Substitutions in a minibinder against a DUF3077 protein

The target is a DUF3077 domain-containing protein from Pseudomonas abietaniphila.

Target sequence: MVTLNEEPFLPSAALDAAEKALKNLRSCISPTQALHTSIAVEDTVKGLKLSGVITDEQAKRLYLLFETTLEIMLRDLAGKEDGPRQFP

Starting binder sequence: SSEEFERVLAELNQLVDESARELERAIARLPPYDGEELREIYEEMREIRAAIAELRRAPEPERPDMSIEILMALHRLRRRISDFIAAAEAA

The two are predicted to dock like this:
Amino acid sequence: MVTLNEEPFLPSAALDAAEKALKNLRSCISPTQALHTSIAVEDTVKGLKLSGVITDEQAKRLYLLFETTLEIMLRDLAGKEDGPRQFP
Amino acid sequence: SSEEFERVLAELNQLVDESARELERAIARLPPYDGEELREIYEEMREIRAAIAELRRAPEPERPDMSIEILMALHRLRRRISDFIAAAEAA
Repeated sequence: MVTLNEEPFLPSAALDAAEKALKNLRSCISPTQALHTSIAVEDTVKGLKLSGVITDEQAKRLYLLFETTLEIMLRDLAGKEDGPRQFP
Repeated sequence: SSEEFERVLAELNQLVDESARELERAIARLPPYDGEELREIYEEMREIRAAIAELRRAPEPERPDMSIEILMALHRLRRRISDFIAAAEAA
């Protein structure tokens, strides 16, 4: 219902954790690393939700953001080179 | 090249095998709490292995998209296994 104007979508602590998680995911150089990193990122979101720092709706949006980021990363990694190091 | 593709297939199978070993180690330590969920996880693994077999037979232009879909399925599988283990430990 309500669209935030200039207020942060997430509390500061959760925003810091989410930005670090995105940076870690985007720095991956292989699909395997990206997959393992995405699992760790989702554990971070689960922890924020269980500790009450974020709501269920905020967690749902973070899961979607990270899943979308993973797919983009995998497409980028698959498209860059044919070398075995890029795809294993 | 054919050798590079076979390596990709081996890596995908290895990721499934790693997930299966993680699950098997976990259930060896835990009493079964949700046998239907465990059965569904094994079904999902079987479907991913079948998808990898289809990838092996796929025409070359289709392979990148199929590989991405398999990796996304593996991501969802690993999350499901993690949630299953966490639920069993909490009981």

Every structure and change in binding described here is a computed prediction, not a measurement.

Problem: After p.Val8Ile, in its first helix, how well is the binder predicted to bind?

Solution: About as well as before, so the starting design remains the running best. Val8 rests against target Phe87, whereas Ile8 only grazes target Thr32 and Pro88 in a shifted pose. Among other changes, binder Glu11 gains a hydrogen bond to target His36, while salt bridges to target Arg75 and Glu42 disappear. Gains and losses may cancel.

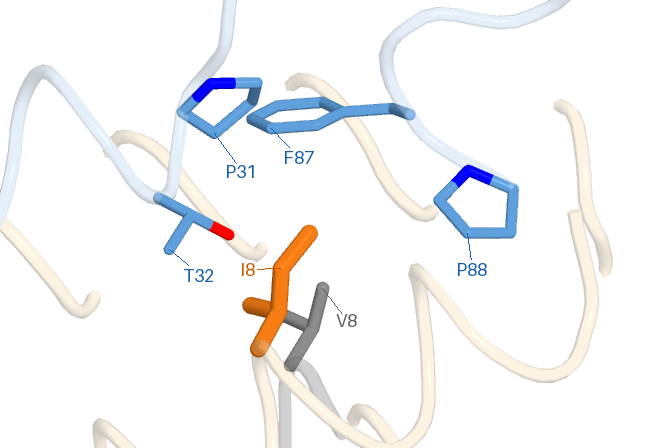
The p.Val8Ile site near target Pro31, Thr32, Phe87 and Pro88, with the old binder laid onto the new pose, the old side chain gray, the new one orange and target residues blue. Throughout, dashed lines are the polar contacts of just the one model drawn; the discussion ignores those that don't recur across predictions.

Problem: Do p.Ile68Tyr and p.Met72Tyr, both in the third helix, make this a weaker binder?

Solution: Yes, it is predicted to be weaker, and both are dropped. Binder Ile68 lies against target Arg75, and Met72 against target Glu67, Leu70, Glu71 and Leu74. With the tyrosines, the binder cannot be placed reliably. Bulky rings may fit this patch poorly, though neither can be blamed individually.

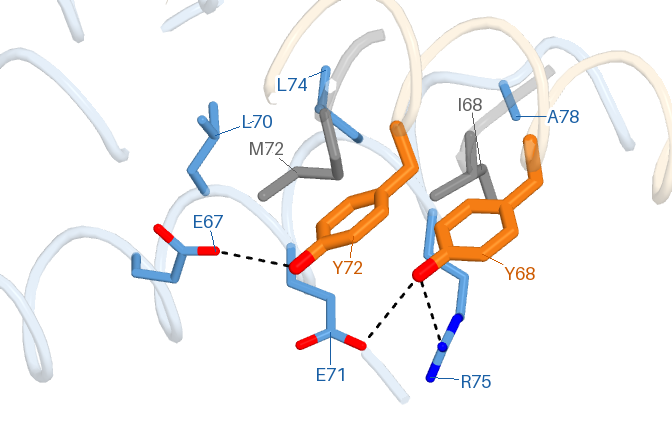
The p.Ile68Tyr and p.Met72Tyr sites with target Glu67, Leu70, Glu71, Leu74 and Arg75.

Problem: Given p.Arg78Phe in the third helix, would the binder hold the target more firmly?

Solution: Yes, far more firmly by prediction, and this becomes the running best. Arg78 contacts target Leu35 and Ile39, while Phe78 keeps only Ile39. The gain plausibly comes from covering a hydrophobic spot with a nonpolar ring instead of a charged side chain that prefers water.

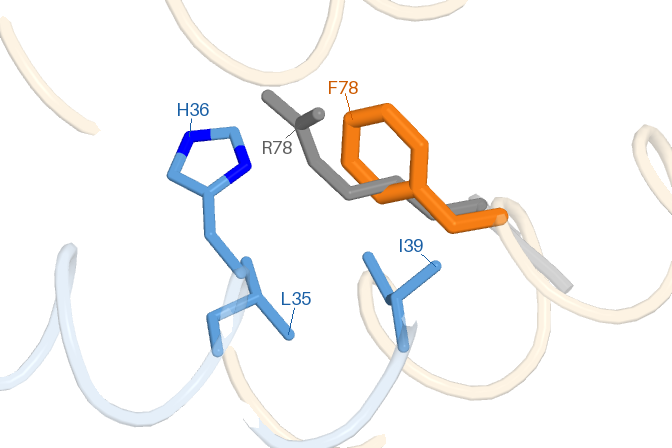
The p.Arg78Phe site with target Leu35, His36 and Ile39.

Problem: Plainly, does p.Val8Glu in the first helix help or harm binding?

Solution: It helps predicted binding and is carried forward. Glu8 gives up valine's contact with target Phe87 and finds no lasting partner, and binder Ser67 loses touch with that phenylalanine too. Glutamate generally suits an exposed helix better than valine, but the contacts do not explain the gain.

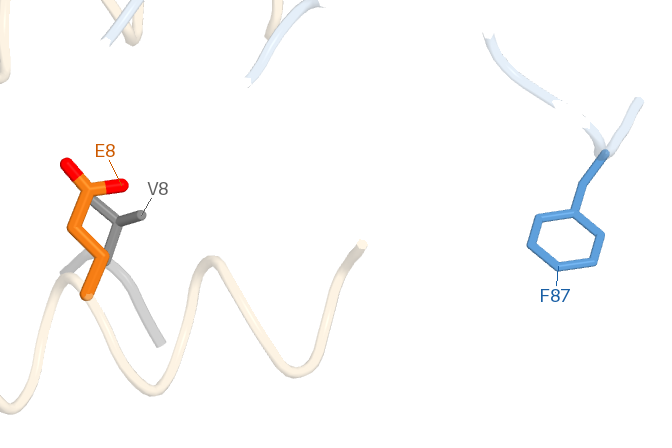
The p.Val8Glu site with target Phe87.

Problem: After p.Leu15Pro in the first helix, what binding is expected?

Solution: Probably weaker than before, so leucine stays. Leu15 sits against target Leu35, which proline hardly reaches, although binder Phe78 now contacts it. Proline also lacks the backbone hydrogen a helix needs for hydrogen bonding, so both poorer packing and helix strain may contribute.

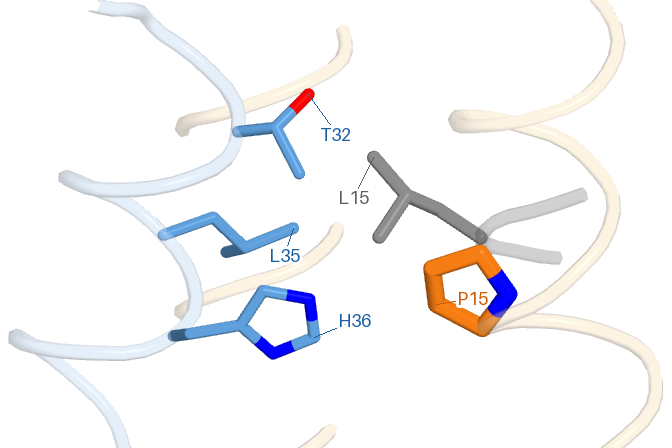
The p.Leu15Pro site with target Thr32, Leu35 and His36.

Problem: Does p.Phe78Leu in the third helix weaken the binder?

Solution: Yes, modelled binding is weaker, and Phe78 is retained. Either side chain meets target Ile39, but with leucine, binder His75 no longer packs against target Ser38. Hydrophobic character alone seems insufficient here, and the ring's size or flat shape may matter.

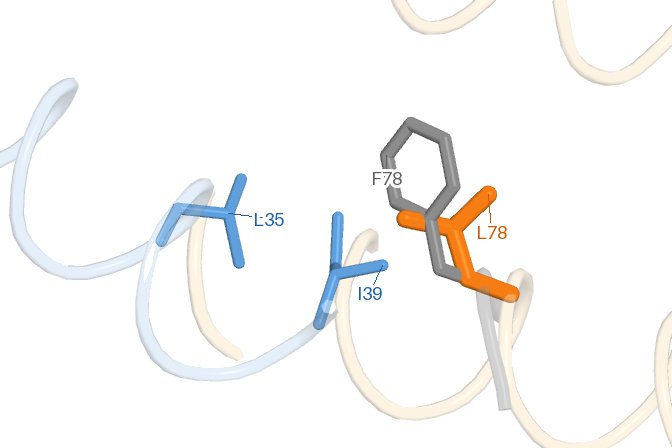
The p.Phe78Leu site with target Leu35 and Ile39.

Problem: With p.Arg79Gly in the third helix, would the binder grip more firmly?

Solution: No, its predicted grip is less firm, and arginine stays. In the running best, Arg79 forms salt bridges with target Glu42 and Glu67, whereas glycine makes no stable contact. Losing a positive charge between these acidic residues is the likely cost, and glycine may also loosen the helix.

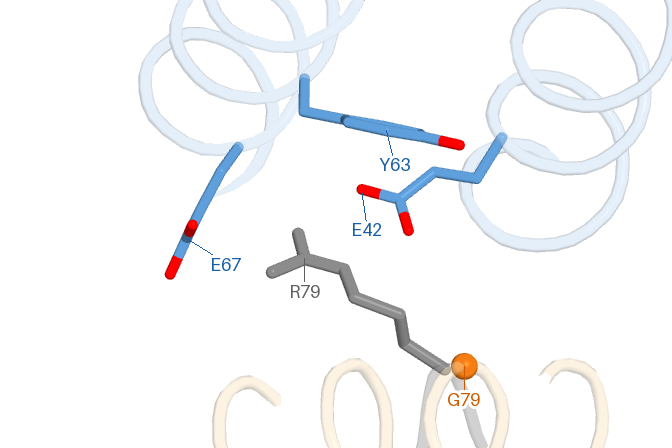
The p.Arg79Gly site with target Glu42, Tyr63 and Glu67.

Problem: Does p.Leu71Gln, in the third helix, help or harm?

Solution: It harms computed binding and is discarded. Both side chains lie against target Leu74, so the partner is unchanged. The difference is probably chemical, since a polar amide is a poorer match for that hydrophobic surface than another leucine.

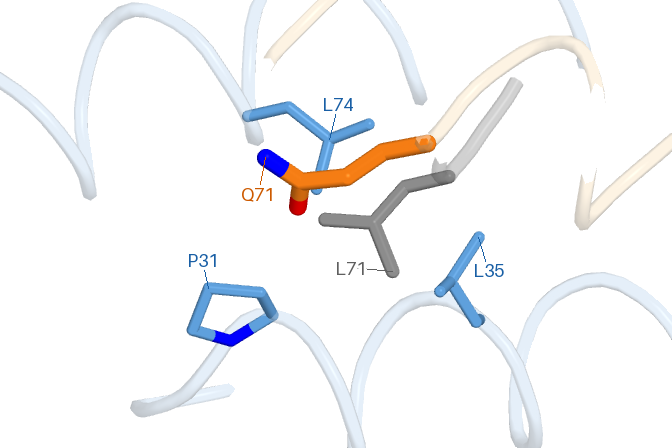
The p.Leu71Gln site with target Pro31, Leu35 and Leu74.

Problem: After p.Glu18Arg in the first helix, how does the binder fare?

Solution: It is expected to bind less well, so Glu18 remains. Both residues only brush target His36, and the contacts offer no clear explanation. A negative charge may simply be more welcome than a positive one near that histidine.

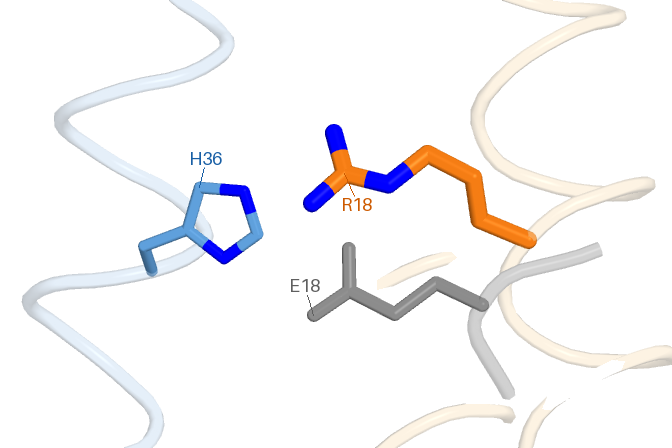
The p.Glu18Arg site with target His36.

Problem: Do p.Glu8Thr in the first helix and p.Ser67Ile in the third weaken binding?

Solution: Yes, predicted binding is far weaker, and the pair is rejected. Binder position 8 still has no steady partner, and Ile67 just skims target Ala78 where serine has no lasting contact. Elsewhere, binder His75 loses its packing against target Ser38, and binder Arg76 its salt bridge to target Glu67. These indirect losses may matter, but this step cannot assign them to either substitution.

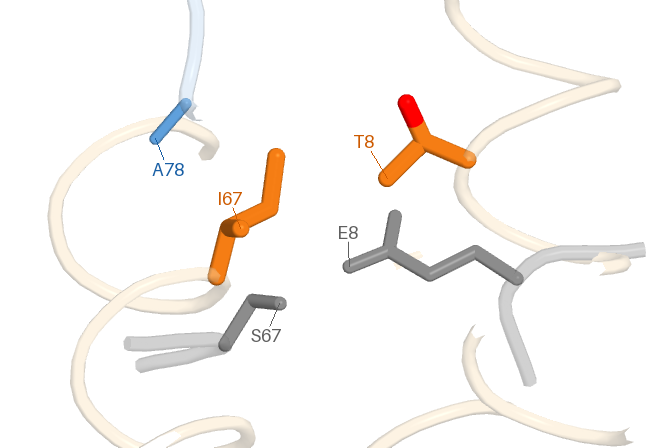
The p.Ser67Ile and p.Glu8Thr sites with target Ala78.

Problem: If its third helix carried p.Leu74Glu, would the binder hold on more firmly?

Solution: No, about as firmly as before in the prediction, and the running best stands. Whether leucine or glutamate, binder residue 74 makes only glancing contact with target Leu35. Such a peripheral position can apparently accept a charge.

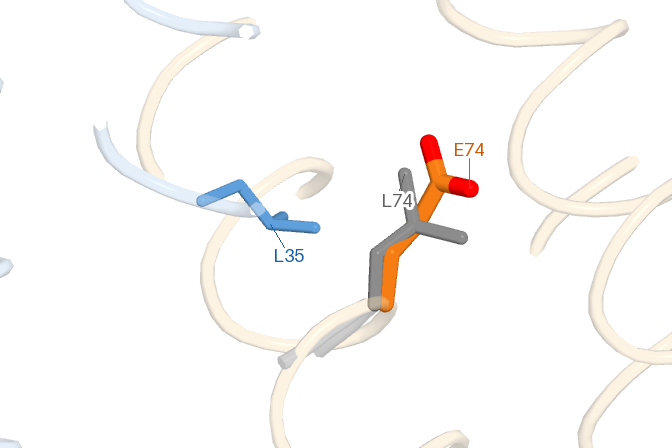
The binder's p.Leu74Glu site with target Leu35.

Problem: Taken together, do p.Ser67Ile and p.Ala86Glu in the third helix help or harm?

Solution: They harm predicted binding, and the running best is unchanged. Binder position 67 has no steady contact before or after. Glu86, unlike alanine, reaches target Lys46 and forms a salt bridge. That looks favorable, so the contacts leave the decline unexplained.

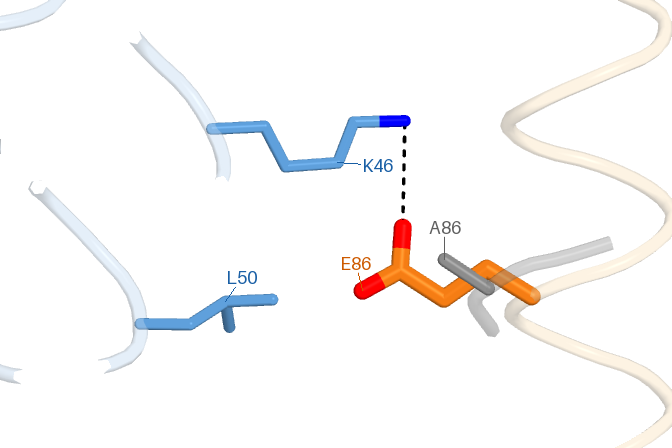
The p.Ala86Glu site with target Lys46 and Leu50.

Problem: After p.Ile68Met in the third helix, how well is the binder expected to bind?

Solution: Far less well by prediction, so isoleucine stays. Ile68 nestles against target Leu74 and Arg75, while the methionine design yields no dependable pose. A compact, branched side chain may seat this version of the binder better than a flexible one.

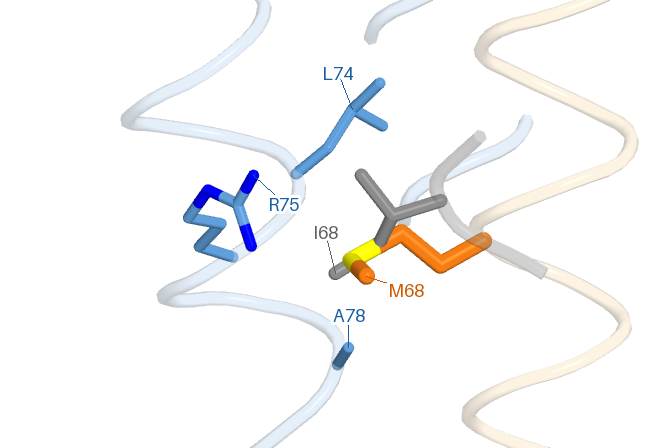
The p.Ile68Met site with target Leu74, Arg75 and Ala78.

Problem: Do p.Ser67Ile and p.His75Asn in the third helix make this a weaker binder?

Solution: No, it is modelled as a stronger one, and both enter the running best. Binder position 67 still lacks a steady partner. Asn75 preserves histidine's hydrogen bonds to target Ser38 and Glu42, while its packing narrows to target Leu35 and Leu70. The smaller amide may fit more comfortably, although this step does not isolate it.

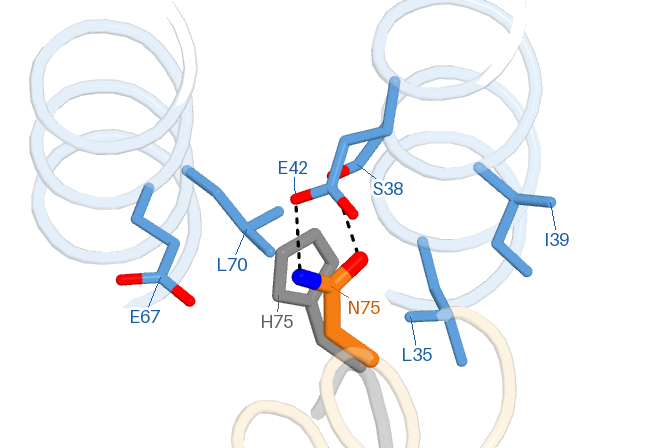
The p.His75Asn site with target Leu35, Ser38, Glu42 and Leu70.

Problem: Given p.Leu15Ile in the first helix and p.Ala86Glu in the third, would the binder hold more firmly?

Solution: Yes, its predicted hold is firmer, and both are kept. Ile15 retains leucine's contacts with target Leu35 and His36. Where alanine has no steady partner, Glu86 forms salt bridges with target Lys46 and Lys49 and leans on target Leu50. Binder Ser82 adds a backbone hydrogen bond to target Lys46. Charge pairing may contribute, but Glu86 also appears in an earlier losing pair, so any benefit seems to depend on context.

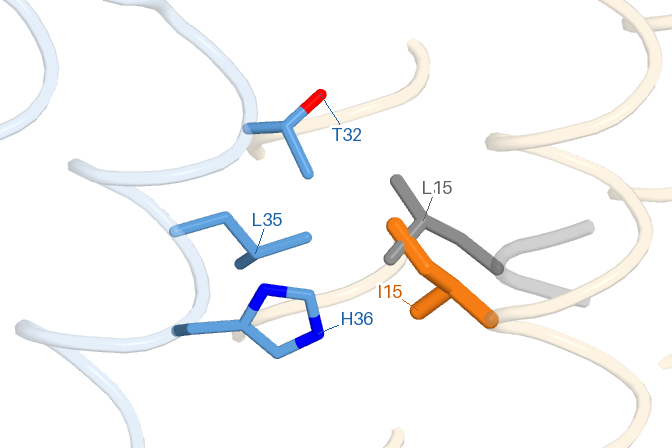
The p.Leu15Ile site with target Thr32, Leu35 and His36.

Problem: Do p.Ile68Met and p.Leu71Pro in the third helix help or harm?

Solution: They harm predicted binding, and neither is kept. This time Met68 holds isoleucine's contacts with target Leu74 and Arg75. Pro71 keeps target Leu35 and Leu74 but loses Pro31, while binder Glu11 gains packing against target Thr32. Proline may distort the helix, though the two effects cannot be separated.

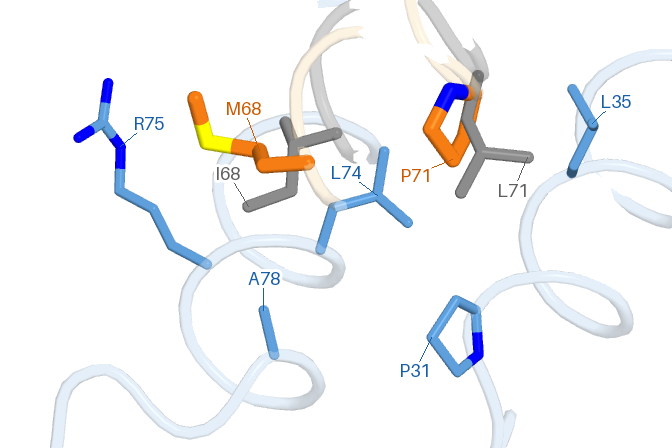
The p.Ile68Met and p.Leu71Pro sites with target Pro31, Leu35, Leu74 and Arg75.

Problem: After p.Glu18Pro in the first helix and p.Met72Phe in the third, how well does the binder bind?

Solution: Its computed binding is far weaker than before, and both are dropped. In the running best, Glu18 hydrogen-bonds to target His36, and Met72 fits among target Glu67, Leu70, Glu71 and Leu74. The variant has no trustworthy pose. A disrupted helix, an ill-fitting ring or both could be responsible.

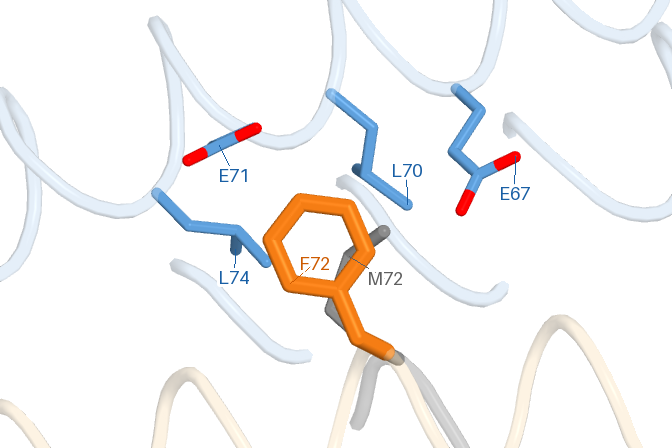
The p.Met72Phe site with target Glu67, Leu70, Glu71 and Leu74.

The best design overall carries p.Val8Glu, p.Leu15Ile, p.Ser67Ile, p.His75Asn, p.Arg78Phe and p.Ala86Glu. It has a confidently modelled interface and is predicted to bind far better than the start.

Final binder sequence: SSEEFERELAELNQIVDESARELERAIARLPPYDGEELREIYEEMREIRAAIAELRRAPEPERPDMIIEILMALNRLFRRISDFIEAAEAA

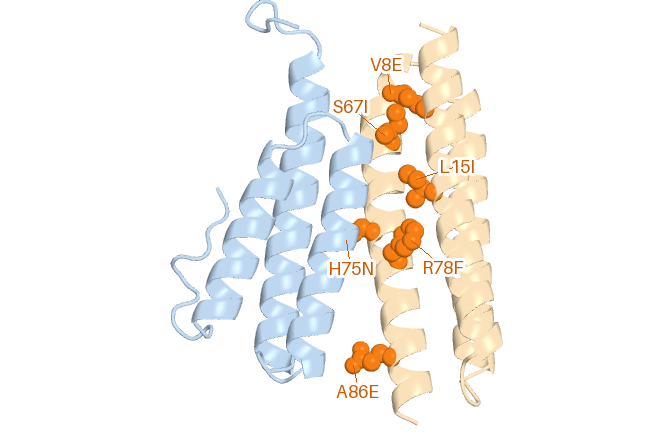
The whole final complex, with the target pale blue, the binder pale orange and side chains that differ from the start as orange spheres.

The predictions favor an interface carried mainly by the binder's third helix. Nonpolar binder residues Ile68, Leu71 and Met72 gather around target Leu74, and at binder position 78 phenylalanine suits target Ile39 better than arginine or leucine. Between them, the compact polar Asn75 hydrogen-bonds to target Ser38 and Glu42.

They also favor complementary charges, with binder Arg79 facing target Glu42 and Glu67, and binder Asp83 and Glu86 facing the target's Lys46 and Lys49 patch. The binder's first helix adds Ile15 against target Leu35 and Glu18 beside target His36, while its position 8 does best as glutamate.

The predictions disfavor proline or glycine at the helical positions tried, glutamine at binder position 71 and arginine at 18. Every design replacing binder Ile68 or Met72 also fares worse, although Met72 is only ever changed alongside another residue.